The target is an acyl-CoA thioesterase from Oxalobacteraceae, a member of an enzyme class that cleaves acyl groups from coenzyme A. Its binding site combines an exposed strand edge, a neighbouring hydrophobic patch, a tyrosine-rich helix and a stretch of basic and polar residues near the C-terminus.

Target sequence: MRVSIYRLTVEFGDCDPANIVFYPNYYRWFDAATHYLCKRAGLDWIRLCDQYGVVGMPLVESGASYRQPASFGDHLEIESSVVECARKTLRLRHLVRRGDTLLVDGFEVRVLGARHPDDPQRLHALEIPEKIRNALVEGE

Starting minibinder, 82 residues: GKIEIEVEVEKDGDNVEIRMTVDGKVEIVGKKKKDGDKDEVEVSAKLLSDDDDDDDDSFSLLYFALYYFLYKYAHLLFLSLS

Computed backbone of the complex, before any changes:
């Protein structure tokens, strides 16, 4: 199983006036962590587009359990992995930690989107290629 | 066009559940459950489509709906965490 750690420091602009991370920012960070995991697997944007016709990785489901808040100046580590790879969907888990403390236990369910040939504003979900499955799930 | 948002809020003692549906396409559920001095808050969002194909607007709507939900209703779920 491939695991990546995406590191960030909470900025002042990430917080509400009570000095608590504005909760939608976790989903922005999940998105960044997912792309970082893909990049570590050799699946950056250019490769996904050129080799597989992927134009996006849209969400079909996302969520989190929030256990403790984060504040300005916190050093966060987001441990991410693909915990399930179905025929057309990837389920990712994101564990947000400050040191040894788990702050947020999050997830995303994503598809690999390609454009419909008849309507470029429509996406359809690709069957996940075996090479992508192996790179994300099995690791190096 | 118009975005239709339906919201239901249920309170049972210290427990709160908020269910929001946007255009009949996206459902967000937020829950707060009190456990002694500690609350646990869960939020999830999903597309309600059963098929494998959706348009760009449906995928984008999930992101906006989740952001809107957290912006609008976070105070009902997260006050005791701060």
């Amino acid at each position: 199983m491939r695991v990546s750690i995406y590191r960030l420091t909470v900025e002042f602009g990430d917080c509400d006036p009570a000095n608590i991370v504005f909760y939608p920012n976790y989903y922005r960070w999940f998105d960044a962590a997912t792309h970082y995991l893909c990049k570590r697997a050799g699946l950056d944007w250019i490769r996904l587009c050129d080799q597989y016709g992927v134009v996006g990785m849209p969400l079909v489901e996302s969520g989190a359990s929030y256990r403790q808040p984060a504040s300005f100046g916190d050093h966060l580590e987001i441990e991410s992995s693909v915990v399930e790879c179905a025929r057309k969907t990837l389920r990712l888990r994101h564990l947000v930690r400050r040191g040894d403390t788990l702050l947020v236990d999050g997830f995303e369910v994503r598809v690999l989107g390609a454009r419909h040939p008849d309507d470029p504003q429509r996406l359809h979900a690709l069957e996940i290629p075996e090479k992508i499955r192996n790179a994300l799930v099995e690791g190096e | 066009g118009k975005i239709e948002i339906e919201v239901e809020v249920e309170k049972d003692g210290d427990n709160v559940e908020i269910r929001m549906t946007v255009d009949g396409k996206v459902e967000i559920v937020g829950k707060k459950k009190k456990d002694g001095d500690k609350d646990e808050v869960e939020v999830s969002a999903k597309l309600l489509s059963d098929d494998d194909d959706d348009d760009d607007d449906s995928f984008s709507l999930l992101y906006f709906a989740l952001y809107y939900f957290l912006y609008k209703y976070a105070h009902l779920l997260f006050l005791s965490l701060s």

All structures and outcomes described here were computed, and none was measured in an experiment.

In the starting model, binder residues 41 to 47 paired with the target strand running from V60 to Y66. A binder helix laid leucines and aromatic rings alongside, while the binder's D52 and D56 formed salt bridges. Each step made one or more swaps in the running best, and these were carried forward only if the prediction improved.

The first step, L66F, was predicted to impair binding. On the binder helix, both leucine and phenylalanine rested against the target's Y27, so the larger, stiffer ring found no additional partner.

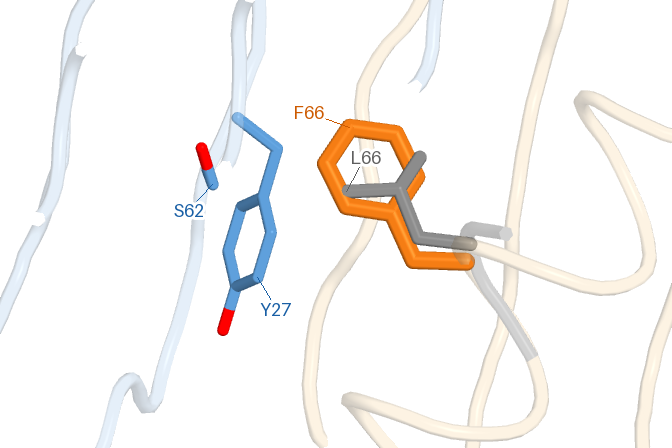
L66F beside target Y27 and S62, with the old side chain in gray, the new one in orange and target residues in blue. Throughout, dashed lines are the polar contacts of just the one model drawn; the discussion ignores those that don't recur across predictions.

D56H was predicted to be tolerated, without a gain. At the start of the binder helix, aspartate had formed a salt bridge with target R115 and touched L123, whereas histidine only grazed Q121 and R122. The salt bridge was apparently dispensable.

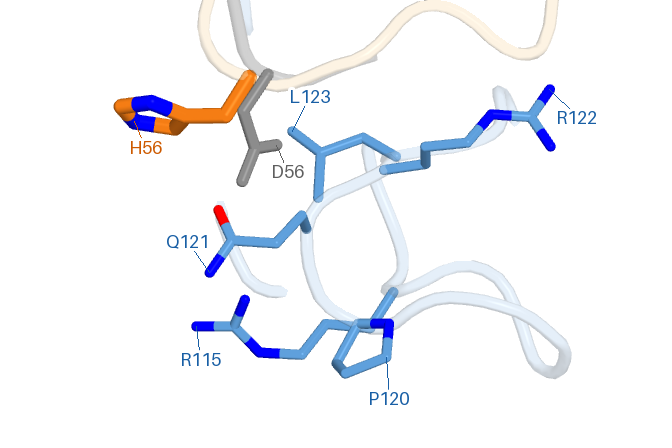
D56H near target R115, Q121, R122 and L123.

L66A was predicted to bind worse. Alanine still reached target Y27, and binder E40 gained a hydrogen bond to target S65. With both a larger and a smaller residue faring worse, leucine seemed to offer a suitable size and shape here.

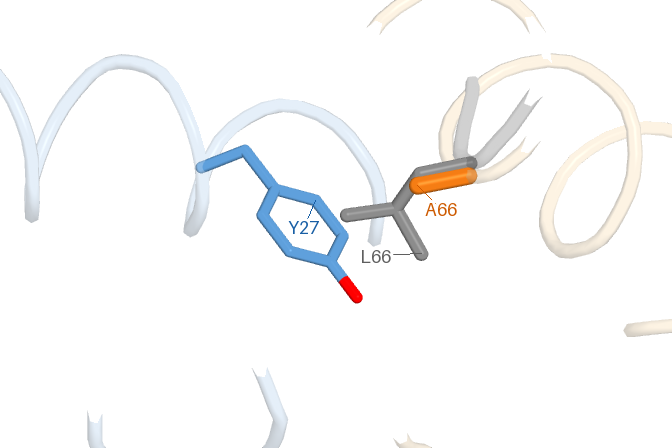
L66A next to target Y27.

D56F was predicted to improve binding and became the running best. In place of the R115 salt bridge, the ring settled against target P58, V60 and V111, and its backbone hydrogen-bonded to that of L123. Covering this hydrophobic patch probably paid more than an exposed charge pair, which must compete with water.

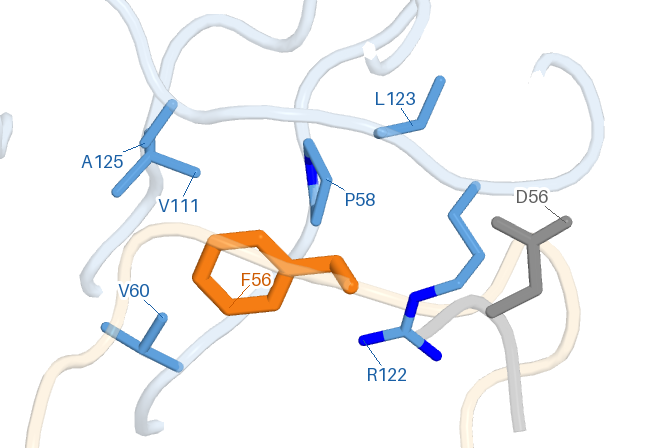
D56F among target P58, V60, V111 and L123, with the old binder overlaid on the new pose.

F59Y was predicted to leave binding about the same and was not kept. The binder's F59 had originally covered the patch now occupied by F56 and no longer had a stable partner. Tyrosine reached target P58 and L123, but those contacts brought no clear benefit.

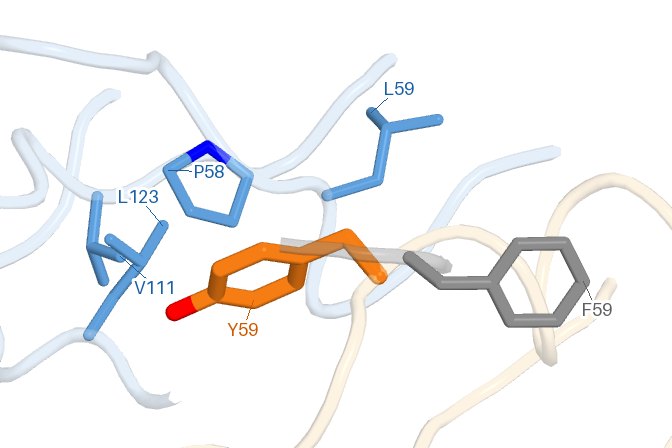
F59Y near target P58, L59 and L123, with the old binder overlaid on the new pose.

S44N/K46F/Y67L/S82T was predicted to be very damaging. On the binder's pairing strand, position 44 still only brushed the target and 46 still lay against target E61, while 82 stayed out of contact. On the helix, leucine at 67 kept target P24 but lost F22. Losing that aromatic contact, or the positive charge beside E61, may have contributed.

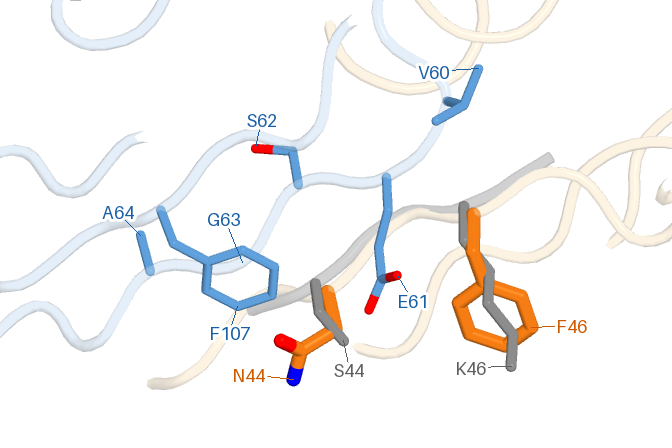
S44N and K46F beside target E61, S62, G63 and F107.

T21I/D23S/F56V/L79S was predicted to be neutral, leaving the running best unchanged. Of these positions, only 56 touched the target. Valine gave up the ring's hydrophobic patch, leaned on target L123 and made a backbone hydrogen bond with Q121. Binder residues 53 to 55 gained contacts with target H116, R122 and L123, which perhaps compensated.

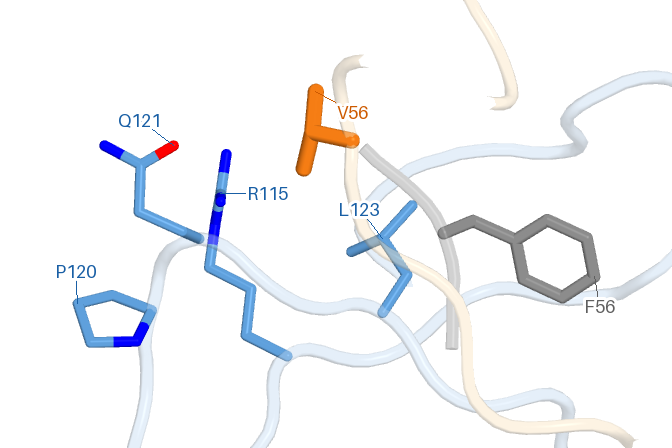
F56V near target Q121 and L123, with the old binder overlaid on the new pose.

L66F, now tried alongside F56, was again predicted to impair binding. The ring met target Y27 as leucine had, but binder L70 lost Y27 and F56 lost target P58. New backbone bonds from binder D52 and D54 did not rescue it, and the ring may have crowded the helix's fit.

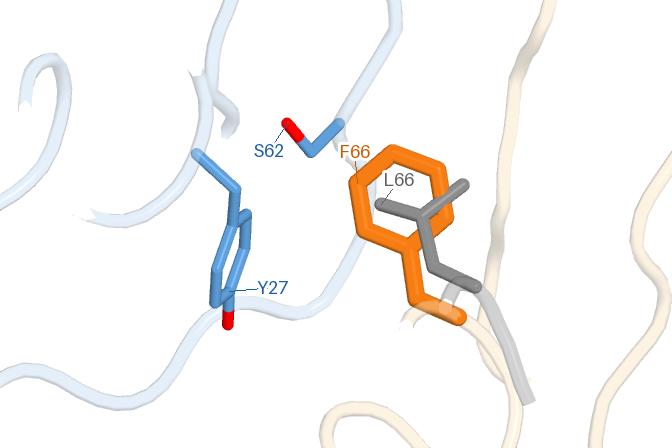
L66F against target Y27 and S62.

V43S/D55Q/F56L/L70M was predicted to bind worse. Serine at 43 preserved the strand pairing and added hydrogen bonds to target Y27 and Y66. However, position 55 lost target H116, 56 moved from the hydrophobic patch to L123, H124 and A125, and 70 traded Y27 for Y66. The cost could not be assigned to any one swap.

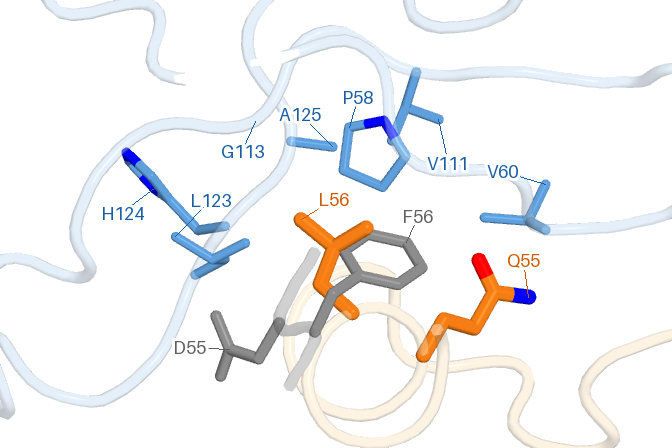
F56L and D55Q with target P58, V60, L123, H124 and A125.

D14E/K46R/D54Q/F59Y was predicted to be advantageous, and all four swaps entered the running best. Position 14 made no contact, and arginine at 46 kept a positive charge against target E61. Glutamine at 54 gave up a salt bridge to target K88 and moved its backbone bond from A125 to L123, while binder D52 took over A125 and D53 engaged H116 and R122.

Nearby, binder Y59 settled on target P58 and L123, and F56 shifted to Q121 and L123. Since F59Y alone had been neutral, the gain probably depended on the other swaps or their combination, perhaps through the realigned backbone pairing.

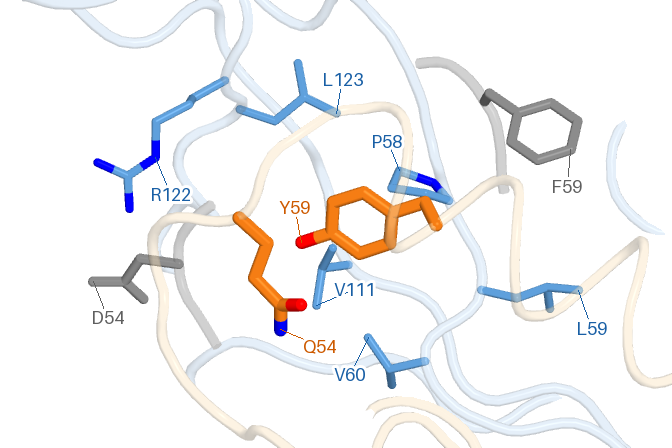
F59Y and D54Q near target P58, R122 and L123, with the old binder overlaid on the new pose.

D52V/D53E/Y63W/L70N was predicted to impair binding severely. Valine at 52 lost both the salt bridge to target K88 and the backbone bond to A125, although E53 picked up K88. Tryptophan at 63 gained packing against target Y27 and L59, but asparagine at 70 left Y27, and binder Y67 and Y71 both lost target F22. Placing a polar amide in this hydrophobic contact was one plausible cost.

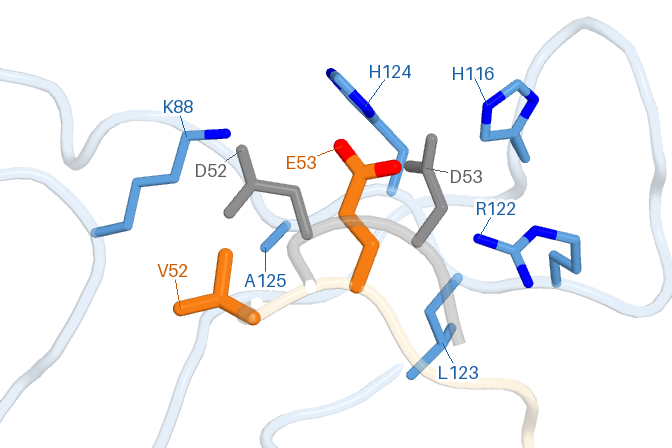
D53E and D52V near target K88, H124 and A125.

E42N/A45P/D53S/F78Q was predicted to bind far worse. The complex could not be modelled reliably, so the new contacts are unknown. Proline lacks a backbone NH and could have disrupted the pairing of binder A45 with target S62, while glutamine removed the ring that had rested on target Y23 and Y66.

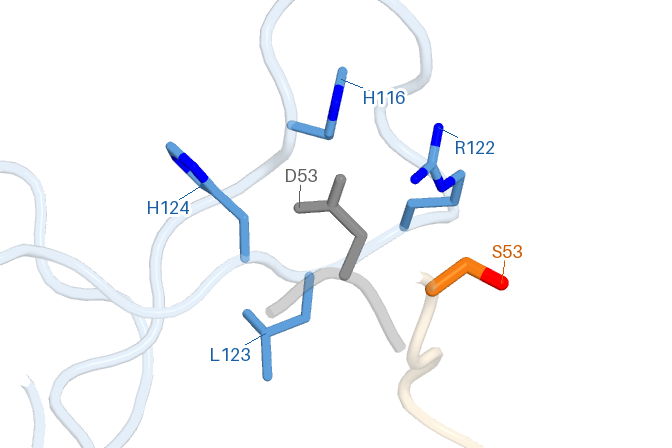
D53S with target H116, R122, L123 and H124.

E42R/A45Q/L47F/L66M was also predicted to be very damaging. All four positions kept their partners, and R42 and Q45 added hydrogen bonds to target S65 and S62, respectively. Elsewhere, binder D52 lost its packing on target K88 and its bond to A125, and Y71 lost F22. Bulkier strand residues may have shifted the wider fit.

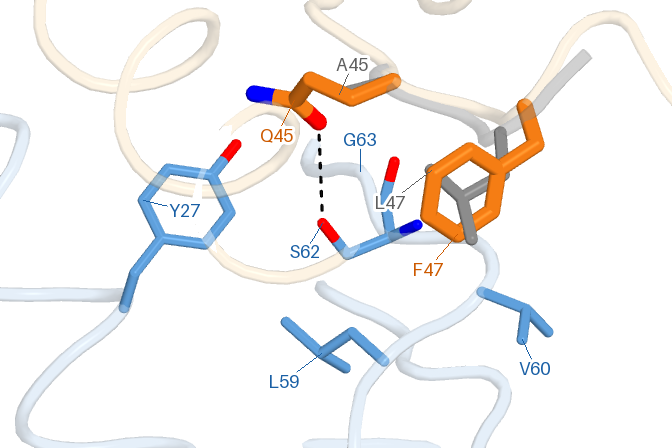
A45Q and L47F beside target Y27, V60 and S62.

A45M/R46Y/F56S/Y67H was predicted to weaken binding sharply. Methionine at 45 added contact with target Y27, and tyrosine at 46 stayed against E61 without a complementary charge. Serine at 56 only skimmed Q121, and histidine at 67 lost F22. This echoed the earlier step containing K46F and Y67L, though neither position was tested alone.

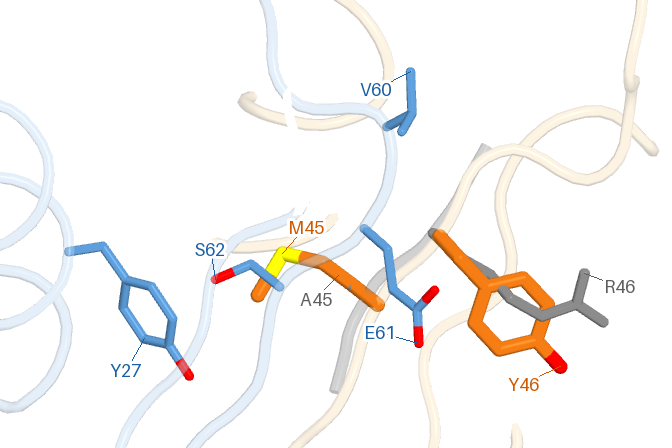
A45M and R46Y near target Y27, E61 and S62.

E42K/L47I/L66F/F78Y was predicted to bind much worse. The two strand positions kept their partners, and F66 touched target S62 as well as Y27. Tyrosine at 78 held target Y23 but exchanged Y66 for I20 and P69, while binder Y67 lost F22. Given its earlier results, L66F probably explained part of the drop.

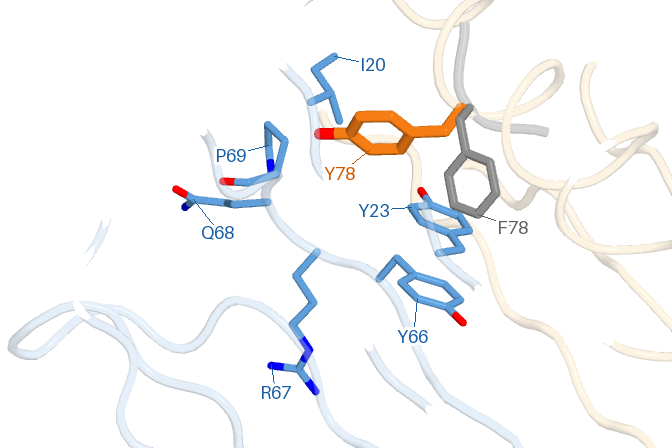
F78Y among target I20, Y23, Y66 and P69.

L62F was predicted to be damaging. Leucine on the binder helix had nestled against target L59 and V60. The ring extended to E61 and S62 as well, but binder Y67 lost target F22, suggesting that extra bulk disturbed the helix farther along.

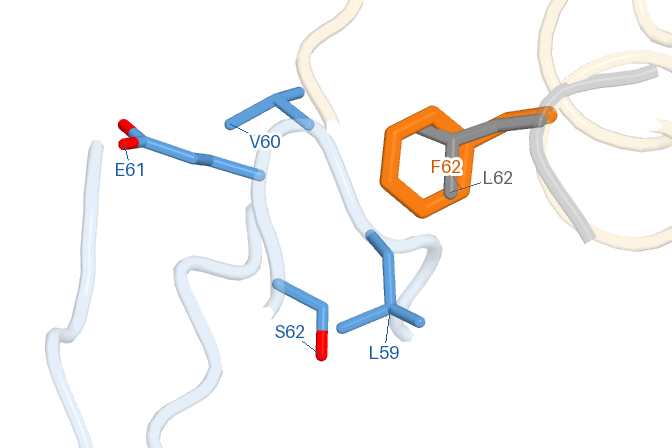
L62F against target L59, V60, E61 and S62.

D53K was predicted to impair binding. Aspartate had touched target H116 and hydrogen-bonded with R122 and H124, whereas lysine barely reached R122. The binder's neighbouring D52 and F56 lost backbone bonds too. A positive charge probably suited this basic stretch of the target poorly.

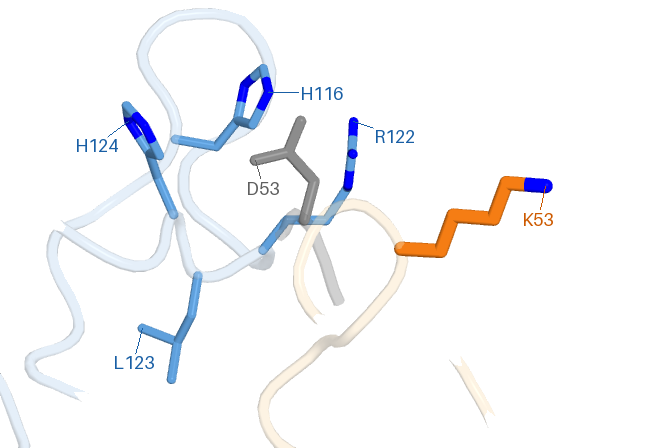
D53K near target H116, R122 and H124.

S44V was predicted to be tolerated but was not kept. Serine on the pairing strand had made only glancing contacts, while valine packed against target E61 and F107. Binder E42 lost its contact with target S65, possibly cancelling any gain.

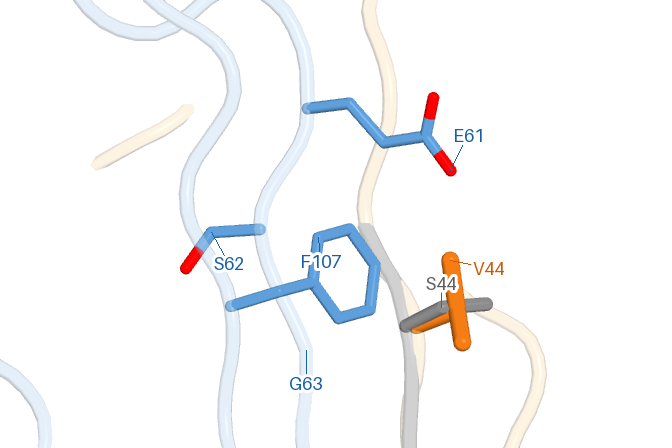
S44V beside target E61, S62, G63 and F107.

The best design overall carried D14E/K46R/D54Q/F56's parent swap D56F together with F59Y. It had a confidently modelled interface and was predicted to bind far better than the start.

Final sequence: GKIEIEVEVEKDGENVEIRMTVDGKVEIVGKKKKDGDKDEVEVSARLLSDDDDQDFDSYSLLYFALYYFLYKYAHLLFLSLS

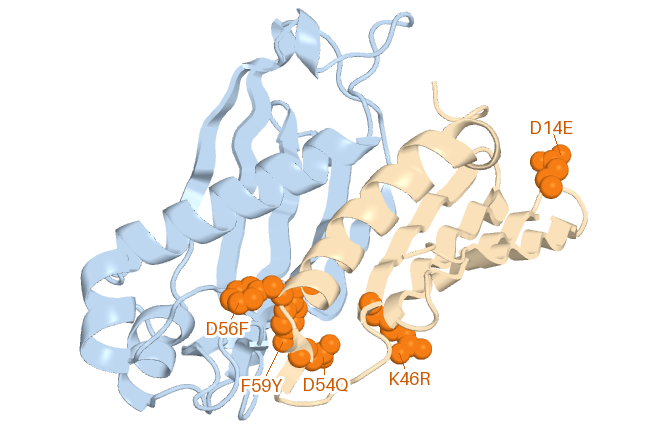
The final complex, with the target in pale blue, the binder in pale orange and side chains that differ from the start as orange spheres.

For this target, the predictions favor a binder strand that pairs with the edge from V60 to Y66, using compact aliphatic residues at binder positions 41, 43, 45 and 47, and probably a positive residue at 46 beside target E61. They also favor backbone pairing with the target's Q121 to A125, with aspartates at binder positions 52 and 53 facing its basic surroundings. Position 56 suits a hydrophobic side chain, and phenylalanine there was the only single swap predicted to improve binding.

Along the binder helix, the favored pattern is leucine at 62, 66 and 70, with aromatic rings at 59 against target P58 and L123, at 67 and 71 against F22, and at 78 against Y23 and Y66. The predictions argue directly against phenylalanine at 62 or 66, alanine at 66 and lysine at 53. With less certainty, because the swaps came in groups, they also discourage proline or long side chains at 45, aromatic rings at 46, and polar replacements for the hydrophobic residues at 70 and 78.